# Shaping a nanobody against a DUF167 protein

The target is a DUF167 domain-containing protein from a Candidatus Woesearchaeota archaeon.

Target sequence: MIKVRAKPNSSENSIHFDSENDIYIVKVKAVPDKNKANDAIIKLLSKHFGKKCKIKSGLTSKDKLIEFIEQ

Starting nanobody, numbered sequentially rather than by an antibody scheme: QVQLVESGGGLVQAGGSLRLSCAASGSLSEFNIVGWYRQAPGKQREVVATSTDVNIARYADSVKGRFTISRDNDKNTVDLQMNNLKPEDTADYYCRASRFFLDRAALKYWGQGTQVTVSS

The predicted pose of the binder on its target:
């Protein structure tokens, strides 16, 4: 499980690890509509880690707990 | 309170190997991320390797292919195997563990560090 700070409506899709707080800062171009932003976040994280993932909690929050699905 | 204690540091020649070990006084299975960090003189502390609670490992680009992180929740240890060491790997190495919550501050623990010196 990881913690993510989401930044929708960004100029780029990117992931940065904040080593001070052990969180991933996730910028997505998708608008802040929760379904579109959440889908973009999950897609970007899954590509970055090479594993499927889901939002465990924080579906409507910019702070999210992300759980990895076994594979 | 969990305490993290590093061991295995020392002086090694370039091209050599060291294995660092981090022993936790409590259960490592309660932490979402564990990892190894390092700080060279005059530089900021940087992440070296992390492992999630499902053993997804991530590495800094400078150590990929040379370093391997191993998390053993049964032994409460986090090890860092360091192969093909280079002088730029010289640093204080720190173990770290974090437990996340959505709506409150994370629990974060640091070890006291172990020194690695790689001579040319």
């Amino acid at each position: 499980m990881i913690k993510v700070r989401a930044k929708p409506n960004s100029s780029e899709n990117s992931i940065h690890f904040d080593s001070e707080n052990d969180i991933y800062i996730v910028k997505v171009k998708a608008v802040p509509d929760k379904n579109k932003a959440n889908d973009a976040i999950i897609k970007l994280l899954s590509k970055h880690f090479g594993k499927k993932c889901k939002i465990k909690s924080g579906l409507t929050s910019k702070d999210k707990l992300i759980e990895f699905i076994e594979q | 309170q969990v305490q993290l204690v590093e061991s295995g540091g020392g002086l090694v020649q370039a091209g050599g190997s060291l294995r660092l070990s981090c022993a936790a006084s409590g259960s490592l299975s309660e932490f979402n991320i564990v990892g190894w960090y390092r700080q060279a003189p005059g530089k900021q502390r940087e992440v070296v390797a992390t492992s999630t609670d499902v053993n997804i490992a991530r590495y800094a680009d400078s150590v990929k292919g040379r370093f391997t992180i191993s998390r053993d929740n049964d032994k409460n240890t986090v090890d860092l195997q360091m192969n093909n060491l280079k002088p730029e790997d010289t640093a204080d190495y720190y173990c770290r563990a974090s437990r996340f919550f959505l709506d409150r501050a994370a629990l974060k623990y640091w070890g006291q560090g172990t020194q690695v010196t790689v001579s040319s």

Every structure and binding effect here is a computed prediction, with nothing measured.

## CDR2 and CDR3 around the target's N-terminus

Is there any binding benefit from T52P?

Prediction: Yes, a benefit. In the binder's CDR2, T52 only grazes target M1, I2 and F68. P52 rests against target F49 and forms a backbone hydrogen bond with target M1. Proline's rigid, nonpolar ring may hold the loop in a shape that suits this hydrophobic patch. This variant becomes the current lead.

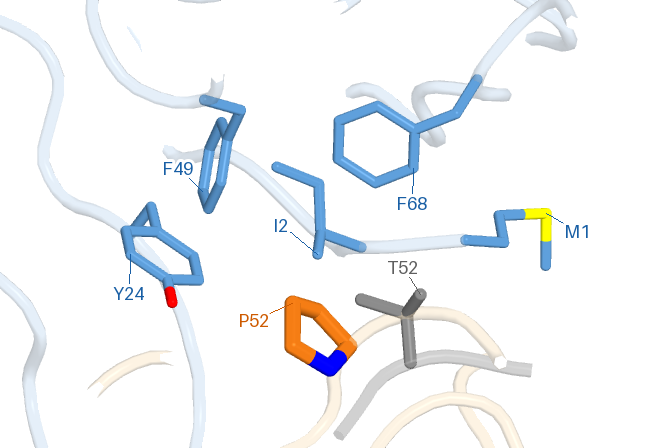
T52P, with the old side chain gray, the new one orange, and target M1, I2, Y24, F49 and F68 blue. Each close-up shows one of several predicted models, with close polar atoms joined by dashes; the text goes by what most predictions agree on, which may be fewer bonds.

How does F100W change binding to the target?

Prediction: It erodes binding. In CDR3, F100 lies against target K3, D22 and I23. Tryptophan trades I23 for I2, while binder L102 loses contact with target K64. The larger ring may nudge the loop out of its preferred fit, and the lead keeps F100.

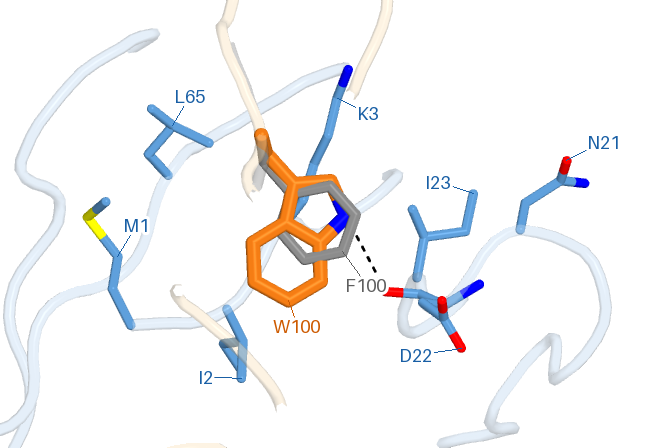
F100W beside target I2, K3, D22 and I23.

Do I56W and K108H disrupt the binder's association with the target?

Prediction: Yes, severely. W56 in CDR2 keeps isoleucine's contacts with target K51 and F68 and adds F49, but binder P52 loses F49 and binder D53 loses F68, suggesting crowding. In CDR3, H108 still touches target N21 but lacks lysine's hydrogen bond to it. Either change could be responsible, and neither is kept.

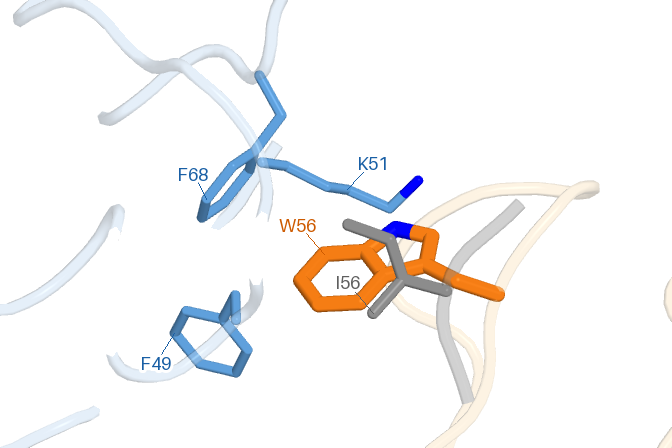
I56W beside target F49, K51 and F68.

## CDR3 and the target patch from S57 to L65

Does binding gain anything from L102S with K108Q?

Prediction: Yes, it gains. Binder L102 lies across target S57, G58, D63 and K64, whereas the small serine only skims S57 and L65. Q108 hydrogen bonds to the backbone of target N21, lysine's former partner, and binder R96 gains a bond to the backbone of target S19. These may offset the lost packing, though neither change can be credited alone. Both enter the lead.

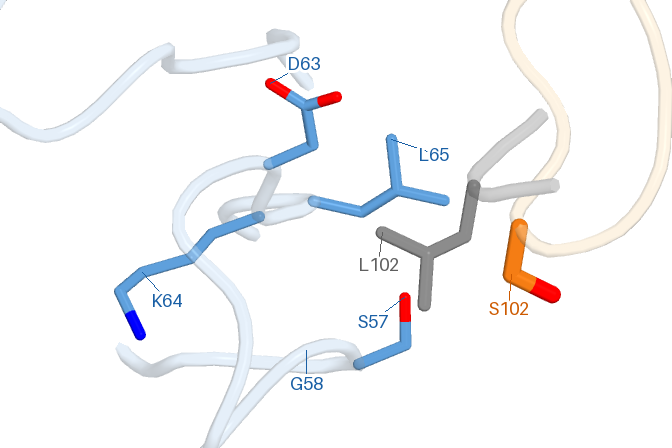
L102S with target S57, G58, D63, K64 and L65.

What do S102L and A105P do to binding?

Prediction: They boost it. The restored leucine covers target S57, D63, K64 and L65, a surface serine hardly reaches, and binder F101 recovers a backbone hydrogen bond to target K3. Neither alanine nor proline at 105 makes lasting contact, so any contribution there probably comes through loop shape. Both changes carry forward.

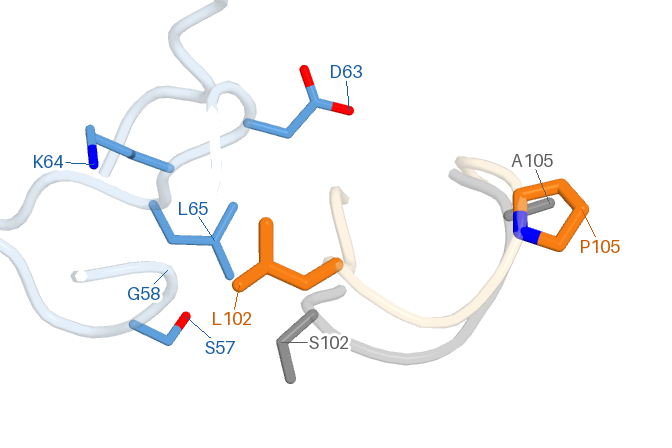
S102L and A105P, shown with target S57, G58, D63, K64 and L65.

Is association disrupted by F100D with L102V?

Prediction: Yes, badly. The variant has no reliably modelled bound position, so its contacts are unknown. Aspartate replaces a ring that touches target K3, D22 and I23, and may be repelled by D22. Valine has less reach than leucine toward the patch around target L65. The lead stays as it is.

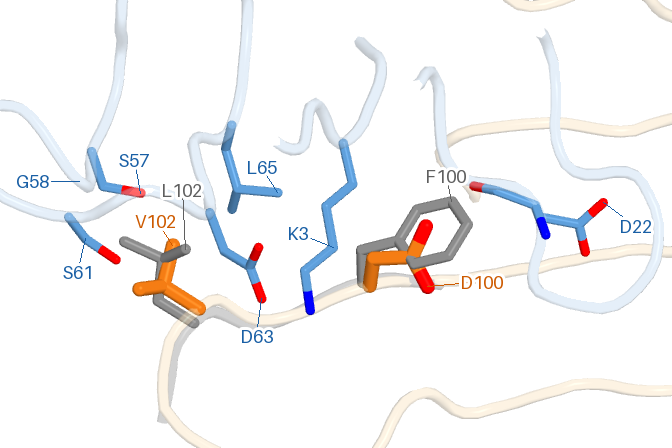
L102V and F100D with target K3, D22, S57, D63 and L65.

## The target's S19 to D22 turn and its hydrophobic neighbors

Is there any benefit from T50Y with R96E?

Prediction: None. The pair is a major liability. In the current lead, T50 in CDR2 touches target F17, while R96 in CDR3 forms a salt bridge with target D22 and hydrogen bonds to the backbone of S19 and E20. Glutamate would bring negative charge to this acidic turn, and tyrosine adds bulk. No dependable complex emerges to check either explanation, and both changes are dropped.

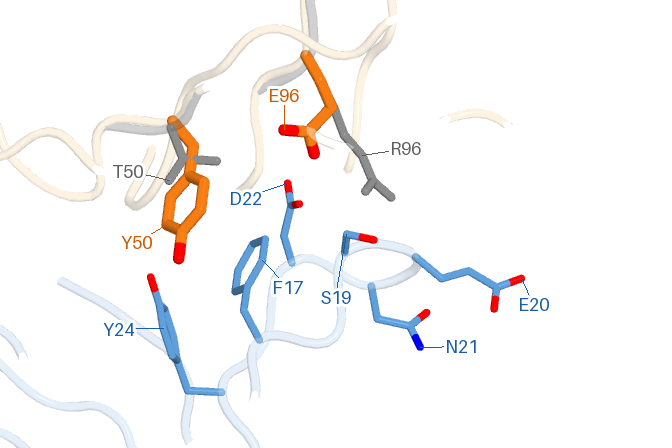
R96E and T50Y overlaid on the lead's pose, near target F17, S19, E20 and D22.

How do I33M and D53L affect binding?

Prediction: They erode it sharply. I33 in CDR1 sits against target I2 and D22. D53 in CDR2 touches target F68 and hydrogen bonds to the backbone of M1, something a leucine side chain cannot do. The variant's placement is too uncertain to show which change matters, and the lead takes neither.

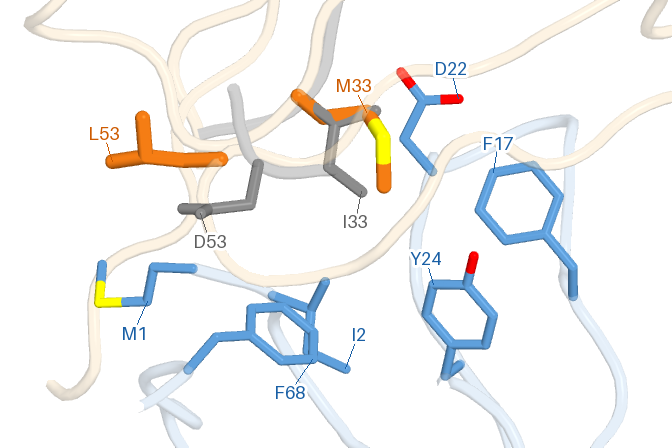
I33M and D53L overlaid on the lead's pose, near target M1, I2, D22 and F68.

Do N55T and R96F disrupt association?

Prediction: Yes, heavily. In CDR2, position 55 switches its hydrogen bond from target E70 to K51. F96 still touches target D22, but arginine's salt bridge and its bonds to the S19 and E20 backbone disappear. Losing that polar network is the likelier cause, although N55T may contribute. Both are set aside.

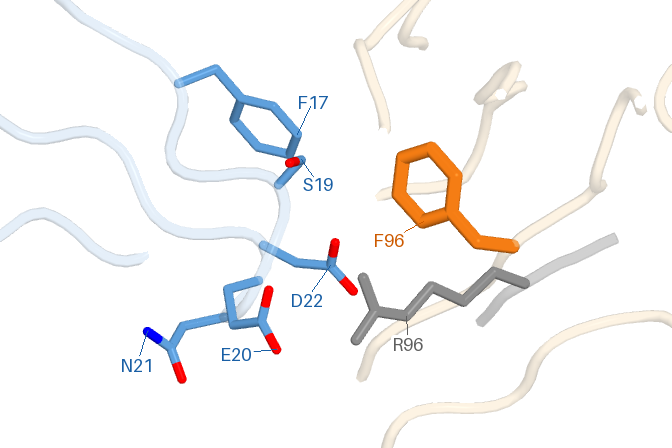
R96F with target F17, S19, E20, N21 and D22.

Does F100D alone offer any binding benefit?

Prediction: None. It is a serious liability even with L102 in place. Phenylalanine's contacts with target K3, D22 and I23 give way to a complex that cannot be modelled with confidence. Target K3 might look like a partner for an acid, but lost nonpolar surface and the nearby D22 plausibly count for more. The lead is unchanged.

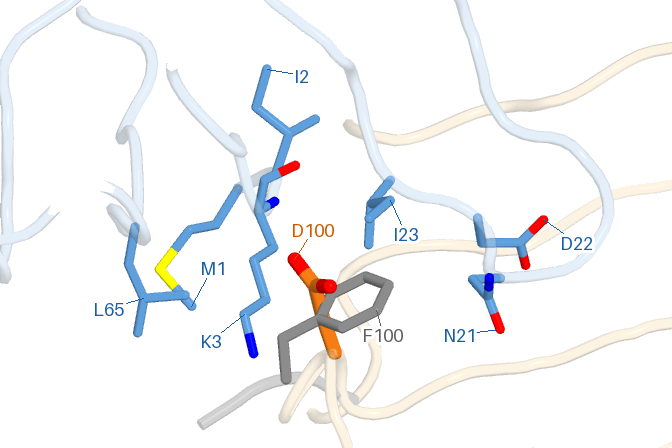
F100D overlaid on the lead's pose, near target I2, K3, D22 and I23.

What happens to binding with I33V and R96Q?

Prediction: It falls steeply. Valine shortens the side chain that meets target I2 and D22. Glutamine can donate hydrogen bonds but has no charge to replace arginine's salt bridge with D22. With no trustworthy bound structure, these remain chemical inferences, and neither change is adopted.

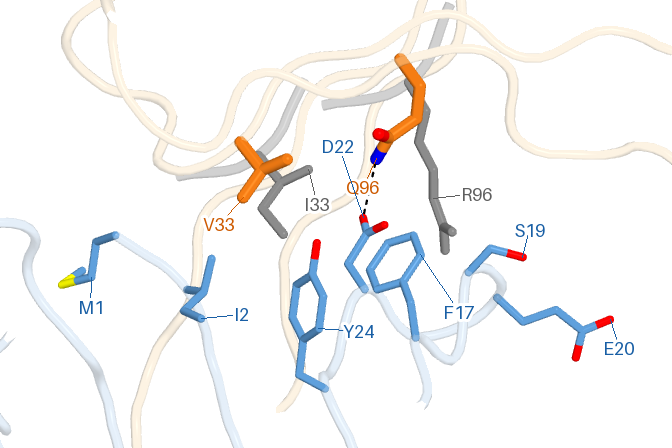
R96Q and I33V with target I2, F17, S19, E20 and D22.

Do I56W and S98Q interfere with association?

Prediction: Yes, greatly. Binder I56 nestles against target K51 and F68, and S98 in CDR3 touches and hydrogen bonds to target D22. Both replacements are larger and may not fit, though the new contacts are unresolved. W56 appears again in a poor variant, but never on its own. The current lead stands.

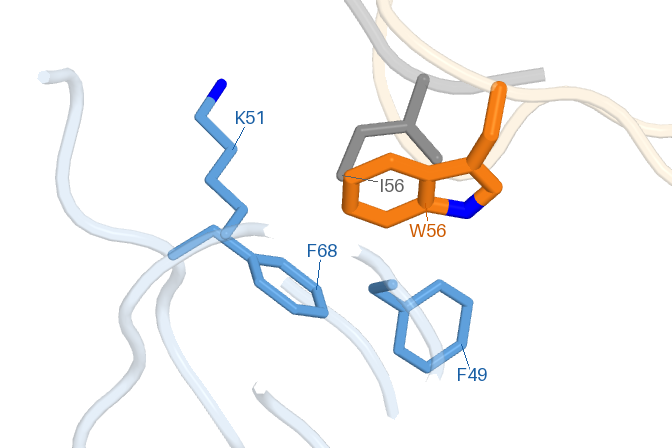
I56W shown with target F49, K51 and F68.

Is anything gained from R96N with F100N?

Prediction: Nothing, and the cost to binding is large. Asparagine is neutral and probably too short to reproduce arginine's bonds to target S19, E20 and D22. At 100, it puts a polar amide where a ring meets target K3, D22 and I23. No clear binding arrangement emerges, and the pair is discarded.

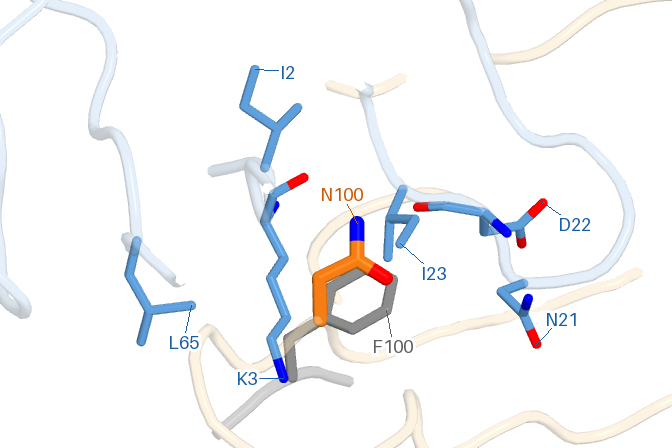
F100N overlaid on the lead's pose, near target K3, D22 and I23.

How does binding respond to R96L and F100Y?

Prediction: It weakens drastically. Leucine's side chain can make none of arginine's polar bonds to the target turn, while tyrosine adds a hydroxyl to the ring beside target D22. The bound position is uncertain, and losing R96 could explain the whole result, so this says little about tyrosine. Neither change is kept.

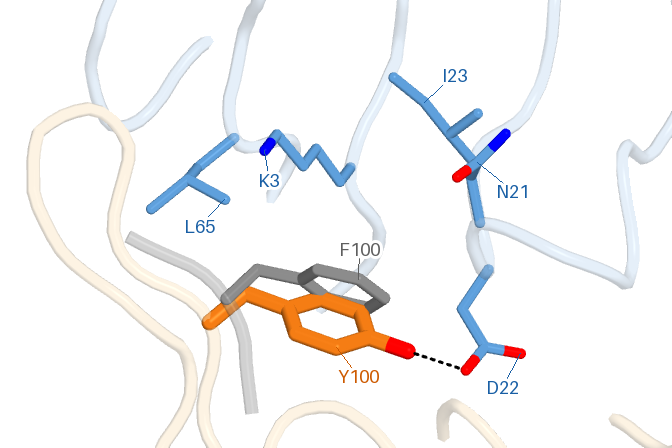
F100Y with target K3, N21, D22, I23 and L65.

## CDR1, CDR3 and the target's first strand

Do N32D and F100V disrupt association?

Prediction: No, they promote it. In CDR1, position 32 touches target M1 before and after. V100 keeps target K3 and trades D22 and I23 for I2. Elsewhere, binder D53 gains a salt bridge with target K51, although binder Y37 loses its hydrogen bonds to target S19 and D22. A compact hydrophobic residue may let the interface settle differently, but D32 could also help. Both join the lead.

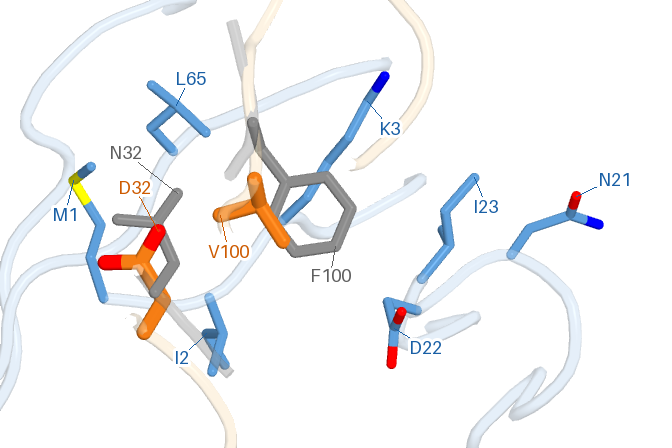
F100V and N32D with target M1, I2, K3, D22 and I23.

## The target's helix and acidic turn

Is there a binding benefit from R58E with R99K?

Prediction: No real benefit or harm. In CDR2, R58 lies against target H48 and F49 and hydrogen bonds to H48, including its backbone. E58 keeps a bond to H48 and both touches and bonds to target Y24, which may compensate. Position 99 in CDR3 makes no persistent contact as either residue. The lead retains both arginines.

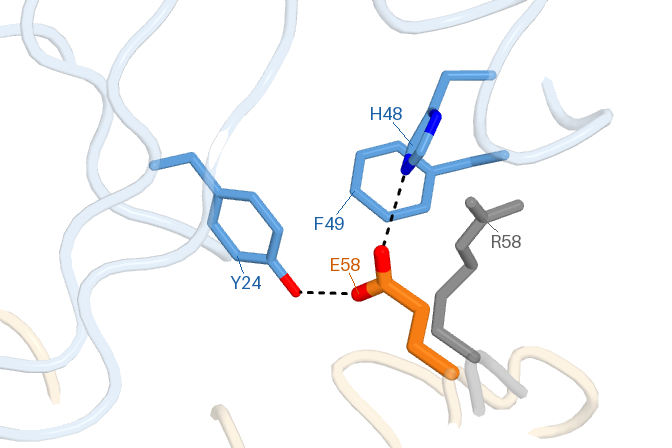
R58E beside target Y24, H48 and F49.

How do R96K and V100L change binding?

Prediction: They leave it about as is. K96 preserves the salt bridge with target D22 and the bond to the S19 backbone, losing the one to E20. L100 keeps valine's contacts with target I2 and K3 and adds M1. Conserving positive charge at one site and hydrophobicity at the other seems sufficient, but the variant does not replace the lead.

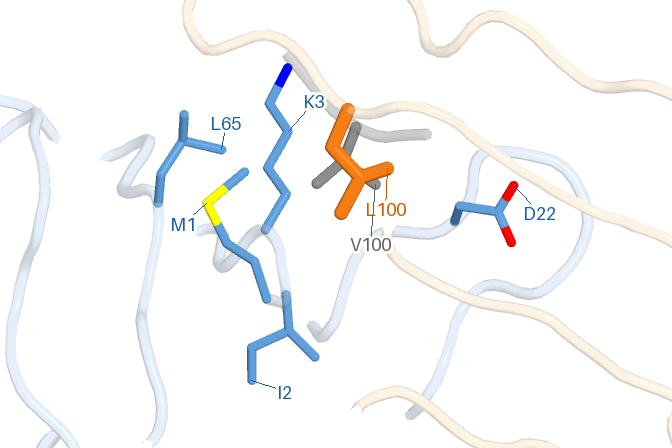
V100L with target M1, I2, K3, D22 and L65.

Does R96H disrupt association?

Prediction: Yes, severely. Arginine ties together target S19, E20 and D22, whereas the histidine variant finds no convincing bound position. Histidine is shorter and mostly uncharged at neutral pH, so this isolated change supports the inference that 96 needs both reach and positive charge. R96 stays.

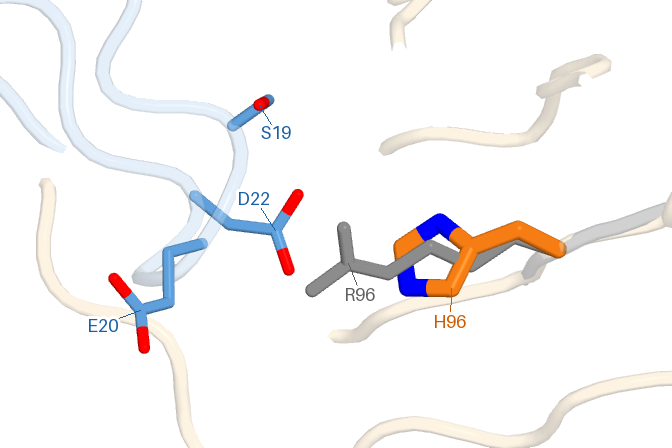
R96H overlaid on the lead's pose, near target S19, E20 and D22.

Does R58E bring any benefit by itself?

Prediction: Neither benefit nor harm to speak of. Glutamate gives up arginine's packing against target H48 and the bond to its backbone, but still hydrogen bonds to H48, touches F49 and picks up Y24. This site apparently accepts either charge, perhaps because histidine and tyrosine are versatile hydrogen bond partners. The lead keeps R58.

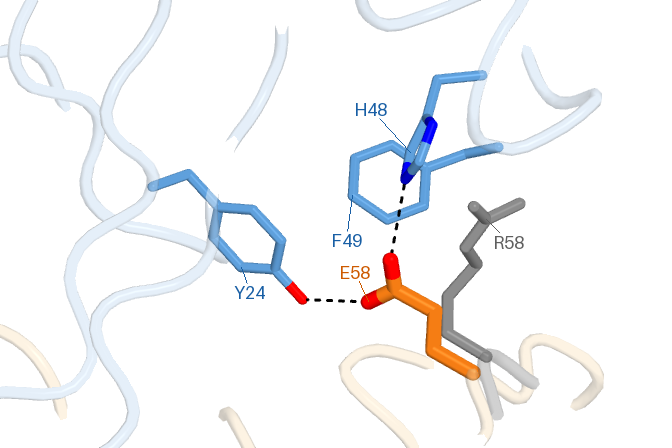
R58E shown with target Y24, H48 and F49.

## What this target wants from a binder

The best design overall carries N32D, T52P, F100V, A105P and K108Q. It is predicted to bind far better than the starting nanobody, with a confidently modelled interface.

Final sequence: QVQLVESGGGLVQAGGSLRLSCAASGSLSEFDIVGWYRQAPGKQREVVATSPDVNIARYADSVKGRFTISRDNDKNTVDLQMNNLKPEDTADYYCRASRVFLDRPALQYWGQGTQVTVSS

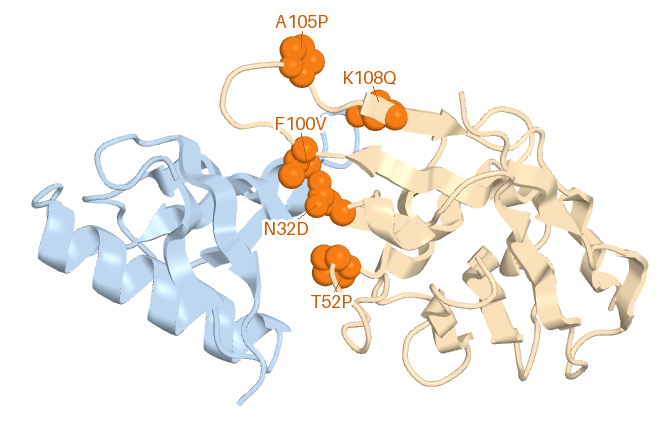
The final complex, with the target pale blue, the binder pale orange and side chains that differ from the start as orange spheres.

The predictions most clearly favor a long, positive side chain at binder position 96, facing target D22 and the neighboring backbone. Arginine fills that role, and lysine is tolerated alongside V100L. Every variant with another residue there fares far worse, though only histidine is tested alone.

Along the target's first strand, they favor a hydrophobic residue of modest size at binder position 100, such as valine or leucine. Tryptophan is worth avoiding there, and aspartate even more so. Nearby, the backbones of binder F101 and L102 bond to target K3, and L102 covers the patch around target L65, although a serine variant also does well.

In CDR2, the predictions favor proline at 52 against target F49, while 58 accepts arginine or glutamate. The best design also keeps hydrophobic I33 and I56, acidic D53 opposite target K51, and small, polar S98 at target D22. Variants replacing these fare poorly, but always with a second change, so keeping them is a cautious default. Likewise, binder D32, P105 and Q108 are favored only as parts of pairs, and their individual value remains open.